# Design review: a nanobody on a helix-and-loop site of an Omnitrophota MPN domain

A single glutamate stands out on this site. It lies in a helical stretch of the target, and the middle loop of the starting binder gathers around it, with greasy side chains against it and backbone hydrogen bonds to it. The target is an MPN domain-containing protein from an unclassified Candidatus Omnitrophota bacterium, and the binder is a nanobody of 114 residues. Nothing here has been measured at the bench: the structures and the effects on binding are all computed, and whether any of these designs really binds is unknown.

Target sequence: MITQIIIPNEIQEKIIAHCLKNYPKEACGILAGKGGQAEIIYPLINISENPELCYLIDAKEQLKVFKEIRAKSLEITAIYHSHTHTEAYPSAKDLELAFYPDSFYVIVTLADKNKPKIRAFKIIEGKIKELNIKEKETNG
Starting nanobody: QVQLVETGGGLVQPGGSLRLSCTASGFTSSYKLLTWYRQAPGKQRELVAVILRLIDFTNYTDSVRGRFTISRDNTKNMVYLQMNSLKPEDTAVYYCNVSYSDSWGQGTQVTVSS

Predicted complex (target, then binder):
């Protein structure tokens, strides 16, 4: 019964950096780690024909990253992407693309580039549940 | 209450250099970005440069890339903007900010004129 995801502050900054570098195009990528804690970020190229409004990850690059994650004895923690003009909440298209039932989905909004906001969700059969983001494990 | 104090502006000839400084205080350590903005007369305030608090990442608007350098000193809560090869179109009031702050300082005037 997981209600939170752990994304250390440095990983959160790396996500934001990737999103800012790609603005006004949506950035996307994969977080990997153990036990719901992100340890590694894999920025990926958005190959969508409409990259300012949606994202698409190349299937071959995605498989390559999955193999790397497995080789490190890690698991997928989340799939992330940015919204450049809308809030950090799953769109209808994001729901169509949510095919990884055990993965979390992290959305960053740059609607105000001075106030980037990161939100995390679990999406199961089109149902959205928001998760709390923690910056670190508590003292341990 | 966030307080932002910009210094280092002035009058300079085209091709010259200036170094801006900003002291930011009165906020929590939850911010992720330190930024410089500028506002020319009659124009909207525009983002100039950004630096992240923890990792080594900077980004710039296209018109200043290669000429301006943002840097920080987290121990002093300072952010800097080194401006080289200044052009008349860089004339503006320059403001610093931190993410999630709605407060602005008075800014510092940069004027590039022969």
């Amino acid at each position: 019964m997981i209600t939170q995801i752990i994304i250390p502050n440095e990983i959160q900054e790396k996500i934001i950096a990737h999103c800012l570098k790609n603005y006004p195009k949506e950035a996307c990528g994969i977080l990997a780690g153990k036990g719901g804690q992100a340890e590694i970020i894999y920025p990926l190229i958005n190959i969508s024909e409409n990259p300012e409004l949606c994202y698409l990850i190349d299937a071959k690059e995605q498989l390559k990253v999955f193999k790397e994650i497995r080789a490190k004895s890690l698991e997928i923690t989340a799939i992330y992407h940015s919204h450049t003009h809308t809030e950090a909440y799953p769109s209808a298209k994001d729901l169509e693309l949510a095919f990884y039932p055990d993965s979390f989905y992290v959305i960053v909004t740059l609607a105000d580039k001075n106030k980037p906001k990161i939100r995390a969700f679990k999406i199961i059969e089109g149902k959205i549940k928001e998760l709390n983001i923690k910056e670190k494990e508590t003292n341990g | 209450q966030v307080q932002l104090v910009e210094t280092g502006g002035g009058l300079v000839q085209p091709g010259g250099s200036l170094r801006l400084s900003c002291t930011a205080s009165g906020f929590t350590s939850s911010y992720k970005l330190l930024t410089w903005y500028r506002q020319a007369p009659g124009k909207q305030r525009e983002l100039v440069a950004v630096i992240l608090r923890l990792i080594d990442f900077t980004n710039y608007t296209d018109s200043v890339r290669g000429r301006f350098t943002i840097s920080r000193d987290n121990t002093k809560n300072m952010v800097y903007l080194q401006m080289n090869s200044l052009k008349p179109e860089d004339t503006a009031v320059y403001y610093c900010n931190v993410s999630y702050s709605d407060s602005w300082g008075q800014g510092t005037q940069v004027t590039v004129s022969s």

Residues are numbered sequentially along each chain as shown, not by an antibody scheme. The glutamate is the target's Glu13. Its helical neighbors at the site run from Asn9 to Lys21, and beside them lies a loop, Lys113 to Pro116, with Glu135 in another loop. In the starting model, the binder's CDR2 covers the helical part: Leu52, Leu54 and Ile55 all sit against Glu13, the last two also bond to it through their backbones, and Phe57 covers Ala17 and Leu20. CDR1 contributes Lys32, against Gln12 and Ile16, and Leu33, against Pro116. Framework Tyr37 rests on Asn114. In CDR3, Tyr100 contacts Lys115 and Pro116, and Asp102 forms a salt bridge with Lys115. Each variant below is compared with the baseline, meaning the best design so far.

1. The first variant carries L54T + I55H, two neighboring edits in CDR2. In the baseline, Leu54 lies against the target's Asn9, Glu10 and Glu13, while Ile55 covers Glu10, Glu13 and Lys14; each also makes a backbone hydrogen bond to Glu13. It seems that the L54T + I55H variant binds the target far less strongly than the baseline, as modelled, so the starting design remains the baseline. The model finds no placement of Thr54 or His55 that can be trusted, so their new contacts cannot be read. A likely reason is polarity, since both replacements are more polar than the greasy side chains they displace, but the pair does not show which edit costs more.

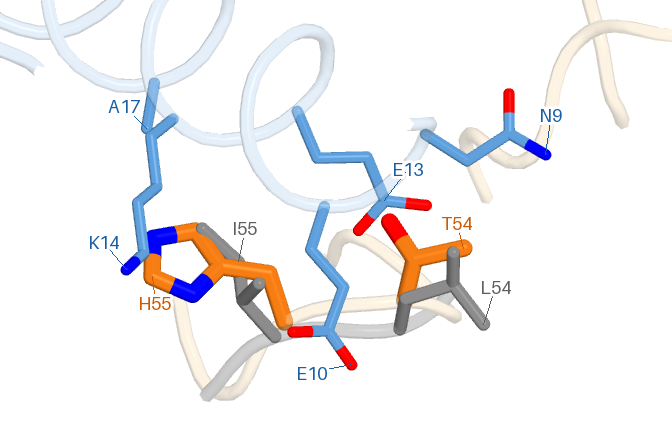
L54T + I55H laid onto the earlier design's pose, with the old side chains in gray, the new ones in orange and the target's Asn9, Glu10, Glu13, Lys14 and Ala17 in blue. In every panel, a dashed line is a polar contact in that particular model; the discussion ignores those that don't recur across predictions.

2. Next comes T35Q, near the end of CDR1. The baseline's Thr35 makes only marginal contact with the target's Asn114. T35Q: predicted binding improves over the baseline, and Gln35 is carried forward. The new side chain hydrogen-bonds to the backbone of Asn114, and the binder's Leu47, in the framework, now rests on the same residue. The probable reason is length: glutamine extends a polar group farther than threonine can.

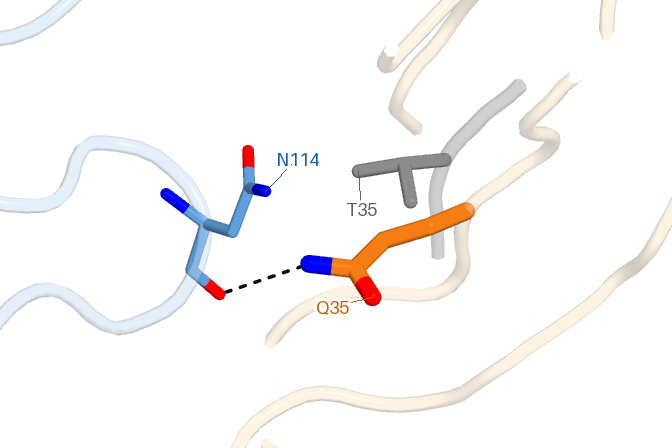
T35Q beside the target's Asn114.

3. The L33M + Q35T variant edits CDR1 twice, and its second edit restores the original threonine. In the baseline, Leu33 sits against the target's Pro116, and Gln35 holds the backbone of Asn114. L33M + Q35T appears detrimental to predicted binding, by a plain margin, and the baseline is kept. Met33 reaches Asn114 as well as Pro116, but Thr35 is back to a marginal touch on Asn114. The lost hydrogen bond is a plausible cause, and the extra reach of methionine does not make up for it. What L33M would do alone stays open.

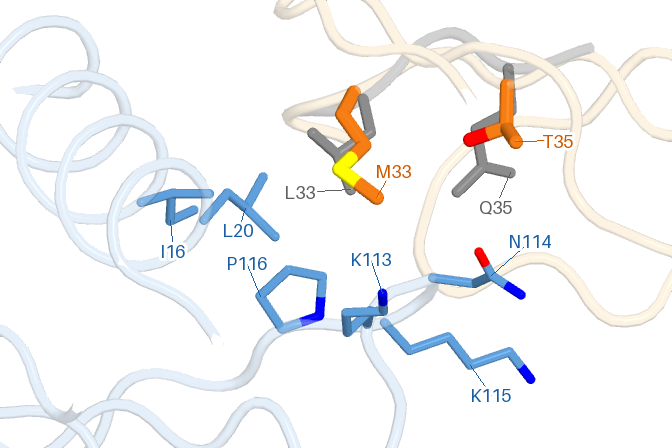
L33M + Q35T, with the target's Ile16, Leu20, Lys113, Asn114, Lys115 and Pro116.

4. S30L + L33N also falls within CDR1. Ser30 has no steady contact with the target in the baseline, whereas Leu33 covers Pro116. The verdict on S30L + L33N is strongly reduced predicted binding, and the baseline does not change. Neither Leu30 nor Asn33 can be placed with confidence, so there are no reliable new contacts to describe. Asparagine is a poorer match than leucine for a greasy proline, which may explain part of the loss, though a share could belong to S30L.

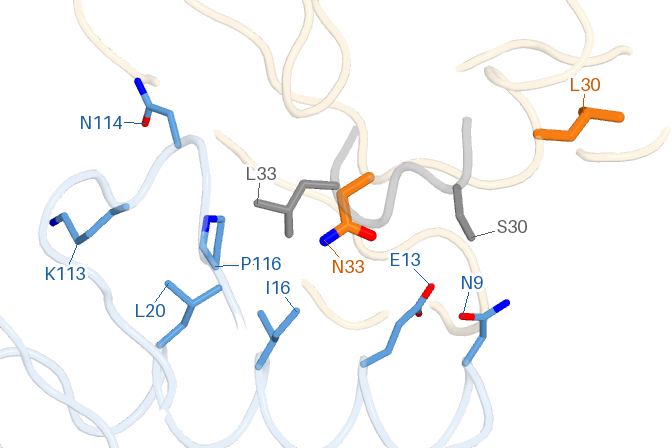
S30L + L33N laid onto the earlier design's pose, with the target's Asn9, Glu13, Ile16, Leu20, Lys113, Asn114 and Pro116.

5. The K32W + L54Y variant puts a large aromatic side chain into each of two loops. In the baseline, Lys32 of CDR1 hydrogen-bonds to the target's Gln12 and lies along Gln12, Glu13 and Ile16. Leu54 of CDR2 contacts Asn9 and Glu13 and bonds to Glu13 through its backbone. My guess is that K32W + L54Y weakens binding considerably, going by the prediction, and neither edit is kept. The modelled position of both new side chains is too uncertain to interpret. Tryptophan removes a positive charge from beside Glu13, which probably hurts, but the bulk of Tyr54 may matter just as much.

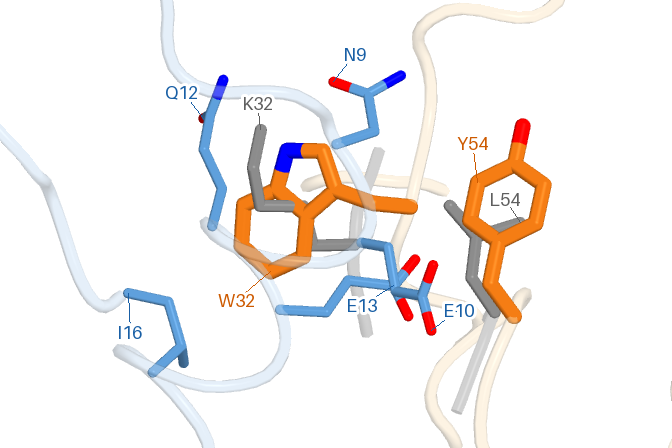
K32W + L54Y, with the target's Asn9, Glu10, Gln12, Glu13 and Ile16.

6. K32P + Q35T returns to CDR1. Lys32 has the Gln12, Glu13 and Ile16 contacts just described, including its hydrogen bond to Gln12, and Gln35 bonds to the backbone of Asn114. It seems that the K32P + Q35T variant binds the target far less strongly than the baseline in the prediction, so the baseline stands. Pro32 still covers Glu13 and Ile16 but loses Gln12, Thr35 has no lasting contact, and the binder's Tyr100 comes away from Lys115. Both edits give up a side-chain hydrogen bond, a likely contributor to the drop, though their separate shares are unknown.

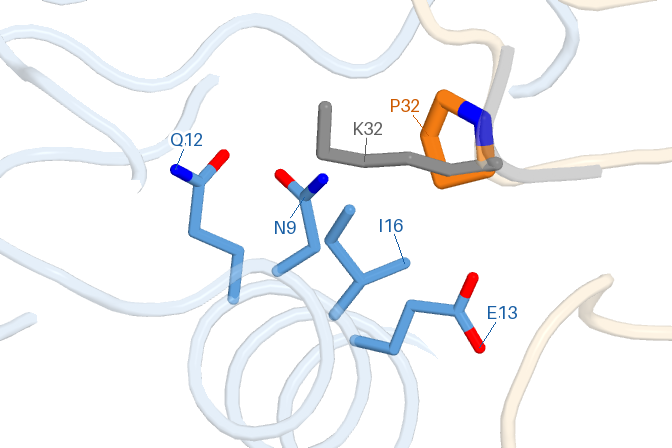
K32P, with the target's Asn9, Gln12, Glu13 and Ile16.

7. Y100M is a single edit in CDR3. Tyr100 lies against the target's Lys115 and Pro116 and hydrogen-bonds to the backbone of Pro116. Y100M: predicted binding holds steady versus the baseline, which keeps its tyrosine. Met100 has only fleeting contact with the same two residues and cannot replace the side-chain hydrogen bond. The inference is that the tyrosine's visible contacts contribute little on balance.

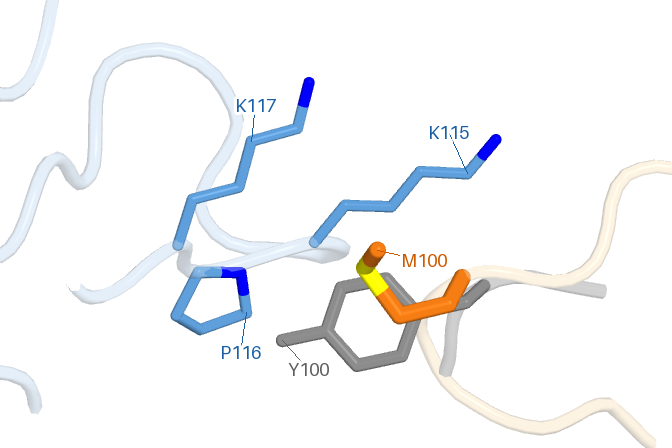
Y100M, with the target's Lys115, Pro116 and Lys117.

8. L54N tests one CDR2 position by itself. Leu54 covers the target's Asn9 and Glu13, and its backbone bonds to Glu13. L54N appears highly detrimental to predicted binding, and leucine stays in the baseline. Asn54 keeps the backbone bond and even adds a side-chain hydrogen bond to Glu13, yet it loses Asn9. The extra bond evidently does not compensate, probably because a polar side chain gives up the greasy surface that leucine offers here.

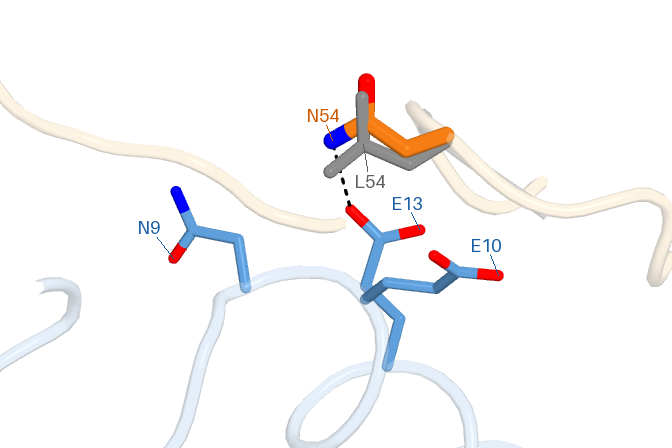
L54N, with the target's Asn9, Glu10 and Glu13.

9. F57Y adds a hydroxyl group to an aromatic ring near the end of CDR2. Phe57 lies across the target's Ala17, Leu20 and Lys21. The verdict on F57Y is unchanged predicted binding, and Phe57 remains in the baseline. Tyr57 covers the same three residues. The added hydroxyl finds no partner of its own in the model, which fits the lack of effect.

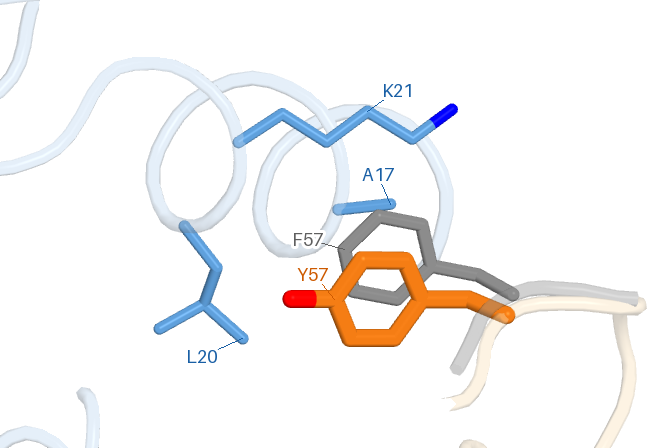
F57Y, with the target's Ala17, Leu20 and Lys21.

10. L52F + D102N pairs a CDR2 edit with one in CDR3. Leu52 rests on the target's Glu13 and Ala17, while Asp102 forms a salt bridge with Lys115. My guess is that L52F + D102N weakens binding, a plain loss in the prediction, and the baseline is retained. Phe52 spreads onto Ile16 and Leu20 as well, but the binder's Phe57 gives up Leu20, and Asn102 only grazes Lys115. Asparagine has no negative charge to pair with the lysine, a possible cause, although L52F cannot be cleared.

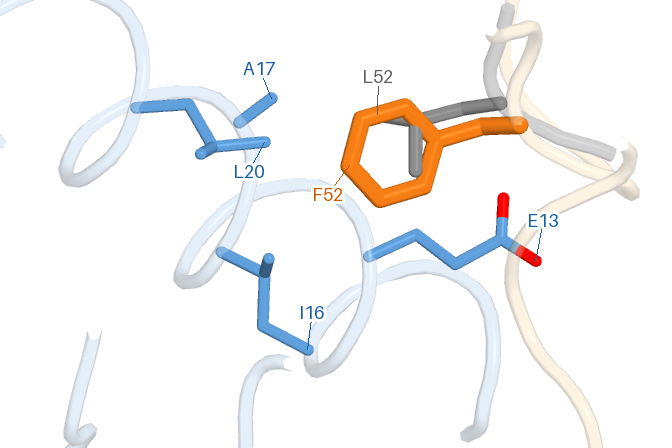
L52F, with the target's Glu13, Ile16, Ala17 and Leu20.

11. I55L changes the shape of a greasy CDR2 side chain while keeping its size. Ile55 covers the target's Glu10, Glu13 and Lys14 and makes a backbone hydrogen bond to Glu13. It seems that the I55L variant binds the target far less strongly than the baseline, according to the model, and isoleucine is kept. Leu55 retains the backbone bond, Glu13 and Lys14 but loses Glu10, and the binder's Lys32 no longer lies against Glu13. These changes look small beside so large a drop, so the contacts do not fully explain it.

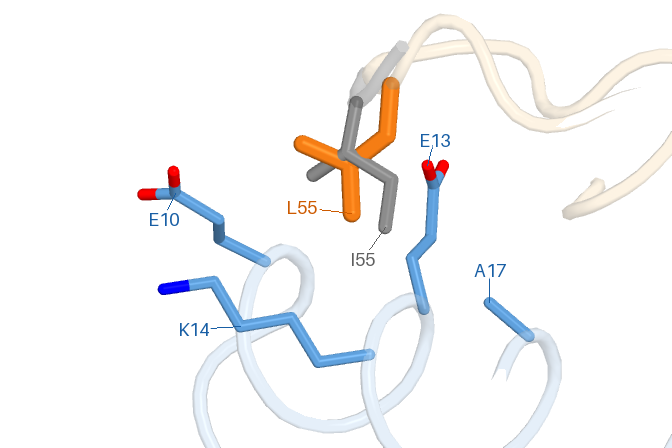
I55L, with the target's Glu10, Glu13, Lys14 and Ala17.

12. I55V + S99N trims the same CDR2 side chain and enlarges one in CDR3. Ile55 has the contacts given above, and Ser99 only skims the target's Asn114. I55V + S99N: predicted binding deteriorates sharply versus the baseline, which is unchanged. Val55 keeps the backbone bond to Glu13 and still covers Glu13 and Lys14, but Asn99 has no steady contact. Elsewhere on the binder, Lys32 leaves Ile16, Tyr37 leaves Asn114 and Asp102 loses its salt bridge, while Tyr100 gains a hydrogen bond to the backbone of Lys115. The losses are scattered, and the contacts do not say which edit sets them off.

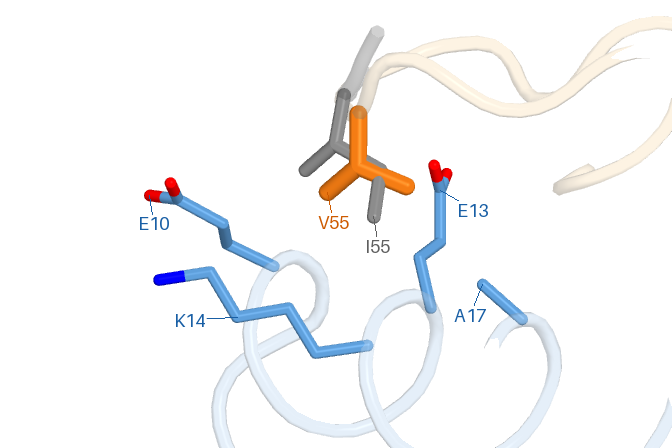
I55V, with the target's Glu10, Glu13, Lys14 and Ala17.

13. L54F + Y100F places a phenylalanine in CDR2 and another in CDR3. Leu54 contacts the target's Asn9 and Glu13 and makes its backbone bond to Glu13; Tyr100 contacts Lys115 and Pro116 and bonds to the backbone of Pro116. L54F + Y100F appears detrimental to predicted binding, a plain loss, and neither edit is carried forward. Phe54 keeps its predecessor's contacts and adds Glu10, whereas Phe100 shifts onto Lys117. Phenylalanine cannot make the tyrosine's hydrogen bond, but Met100 lacked it too at no predicted cost, so the reason remains unsettled.

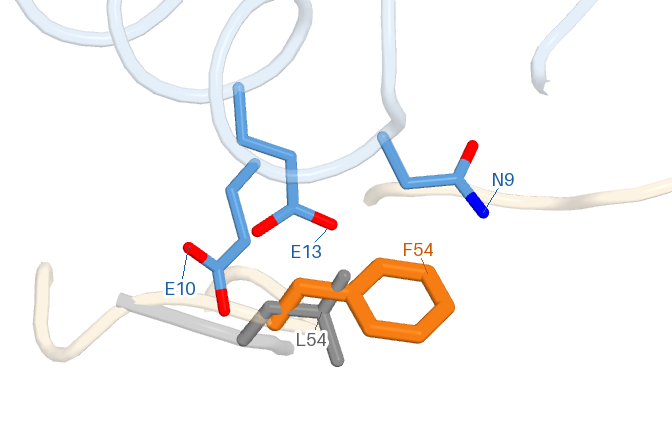
L54F, with the target's Asn9, Glu10 and Glu13.

14. I55V + F57Y joins two CDR2 edits seen earlier in other settings. Ile55 covers the target's Glu10, Glu13 and Lys14 and bonds to Glu13 through its backbone, while Phe57 covers Ala17, Leu20 and Lys21. The verdict on I55V + F57Y is improved predicted binding, and both edits enter the baseline. Val55 keeps the backbone bond but touches only Glu13, and Tyr57 repeats the contacts of Phe57. The binder's Leu33 gains Asn114, while Tyr37 and Leu47 leave it and Asp102 loses its salt bridge. On balance the contacts shrink, so they do not explain the gain. F57Y was neutral alone, which suggests that valine plays a part, but not that it acts by itself.

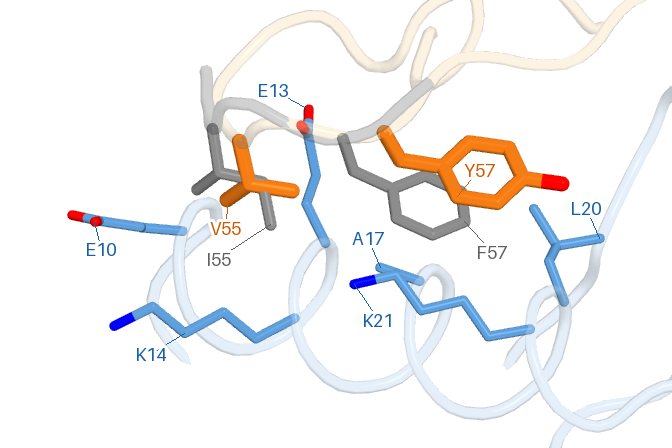
I55V + F57Y, with the target's Glu10, Glu13, Lys14, Ala17, Leu20 and Lys21.

15. D56P lies between the two positions just changed in CDR2. Asp56 has no more than a slight touch on the target's Lys21. My guess is that D56P leaves binding unchanged, as the prediction has it, and aspartate stays in the baseline. Pro56 has the same slight touch, and the binder's Val55 picks up Glu10. A side chain this far to the edge probably has little to gain or lose.

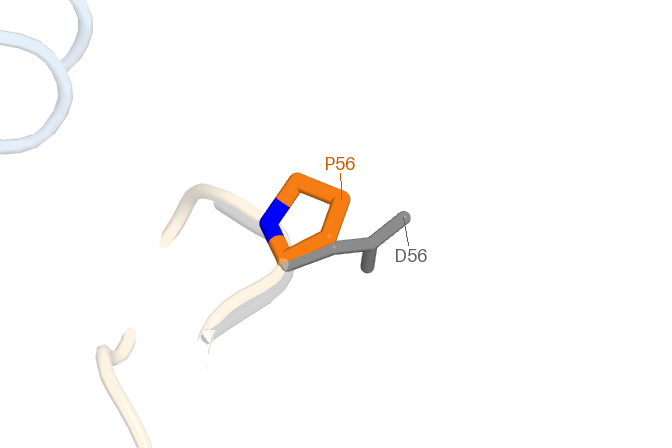
D56P, where no target residue is close enough to be drawn.

16. L54H + V55H puts two histidines side by side in CDR2. Leu54 contacts the target's Asn9 and Glu13, Val55 covers Glu13, and both bond to Glu13 through their backbones. It seems that the L54H + V55H variant binds the target far less strongly than the baseline, again by prediction, and the baseline is kept. The model gives neither histidine a dependable position. Swapping two greasy side chains for polar rings is the likely problem, with the shares of the two edits unresolved.

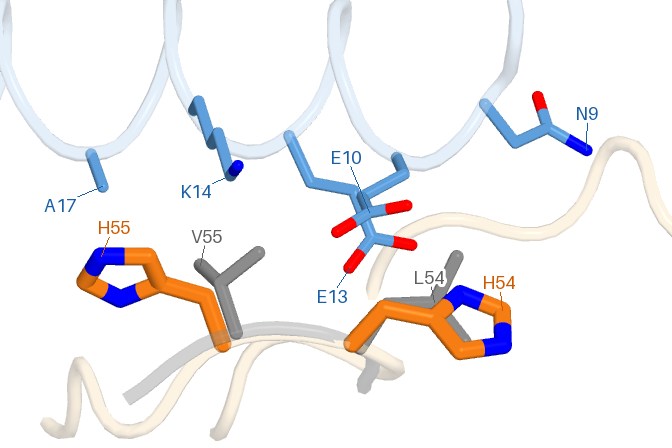
L54H + V55H, with the target's Asn9, Glu10, Glu13, Lys14 and Ala17.

17. K32P + Y57F combines a CDR1 edit with a return to the original phenylalanine in CDR2. Lys32 lies against the target's Gln12, Glu13 and Ile16, and Tyr57 against Ala17, Leu20 and Lys21. K32P + Y57F: predicted binding deteriorates plainly versus the baseline, which stays as it is. Pro32 loses Gln12, and Phe57 keeps every contact of the tyrosine. The binder's Asp102 regains its salt bridge with Lys115, but that does not rescue the variant. The loss of lysine's positive charge near Glu13 is a reasonable suspect, though Y57F may contribute.

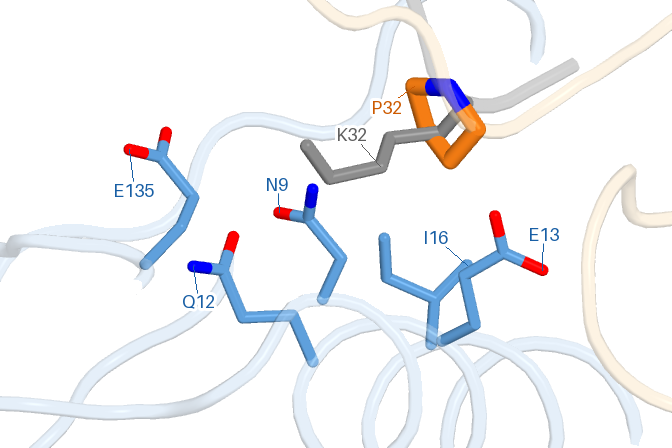
K32P, with the target's Asn9, Gln12, Glu13, Ile16 and Glu135.

18. Y100H + S101N makes two adjacent edits in CDR3. Tyr100 contacts the target's Lys115 and Pro116 and hydrogen-bonds to the backbone of Pro116; Ser101 has no steady contact. Y100H + S101N appears beneficial to predicted binding, by a plain margin, and becomes the new baseline. His100 keeps the hydrogen bond and Lys115 but no longer covers Pro116, Asn101 still touches nothing steadily, and the binder's Asp102 recovers its salt bridge with Lys115. The restored pairing of opposite charges may help, but the two edits cannot be separated.

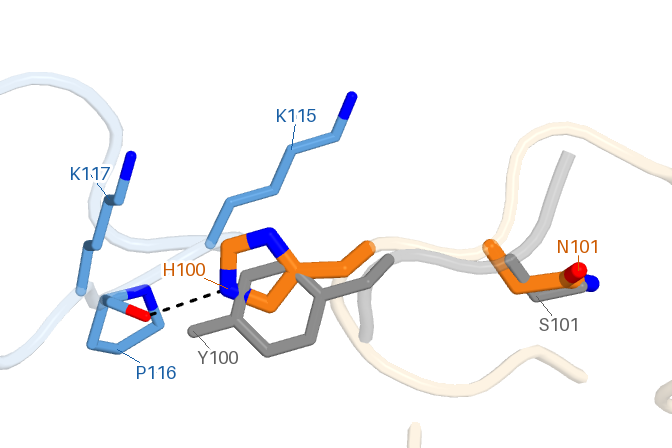
Y100H + S101N, with the target's Lys115, Pro116 and Lys117.

The overall best is therefore this last design, which differs from the start by T35Q + I55V + F57Y + Y100H + S101N and is predicted to bind far better than the starting design.

Final nanobody: QVQLVETGGGLVQPGGSLRLSCTASGFTSSYKLLQWYRQAPGKQRELVAVILRLVDYTNYTDSVRGRFTISRDNTKNMVYLQMNSLKPEDTAVYYCNVSHNDSWGQGTQVTVSS

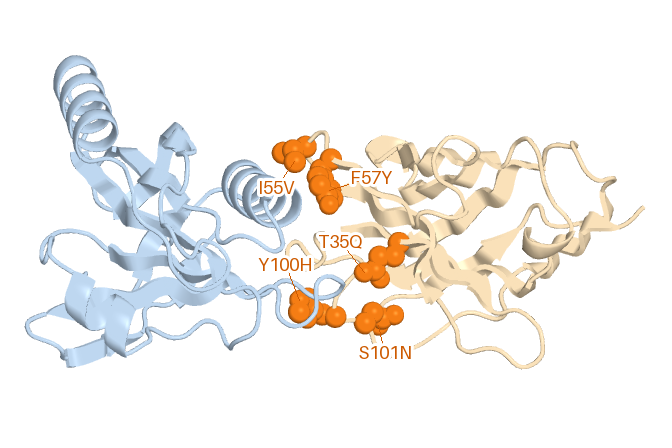
The whole final complex, with the target in pale blue, the binder in pale orange and the side chains that differ from the start as orange spheres.

What this target wants, as far as the predictions go, is a greasy CDR2 set against Glu13 and its helical neighbors. In the final model, Leu52, Leu54 and Val55 all cover Glu13, and Arg53, Leu54 and Val55 bond to it through their backbones. Position 54 favors leucine: asparagine alone is costly, and every variant with threonine, tyrosine, histidine or phenylalanine there also loses, though always with a second edit. Position 55 is particular about shape. Leucine alone fares badly, while valine does well beside Tyr57 but poorly beside Asn99. Position 57 takes either phenylalanine or tyrosine over Ala17, Leu20 and Lys21.

In CDR1, the predictions favor a lysine at position 32, near Gln12 and Glu13; proline and tryptophan appear only in losing pairs. A greasy residue at 33 suits Pro116, with leucine the safest choice so far. Position 35 wants a polar side chain long enough to reach the backbone of Asn114, as glutamine does.

CDR3 is more forgiving. Position 100 tolerates methionine, and histidine is part of a winning pair. An acid at 102 can pair with Lys115, but that salt bridge also disappears in one improved variant, so it looks helpful rather than essential. The main things to avoid are polar replacements at 54, leucine at 55 and a shortened side chain at 35. A new hydrogen bond is not a reliable sign of progress either: Asn54 gains one to Glu13 and still loses badly.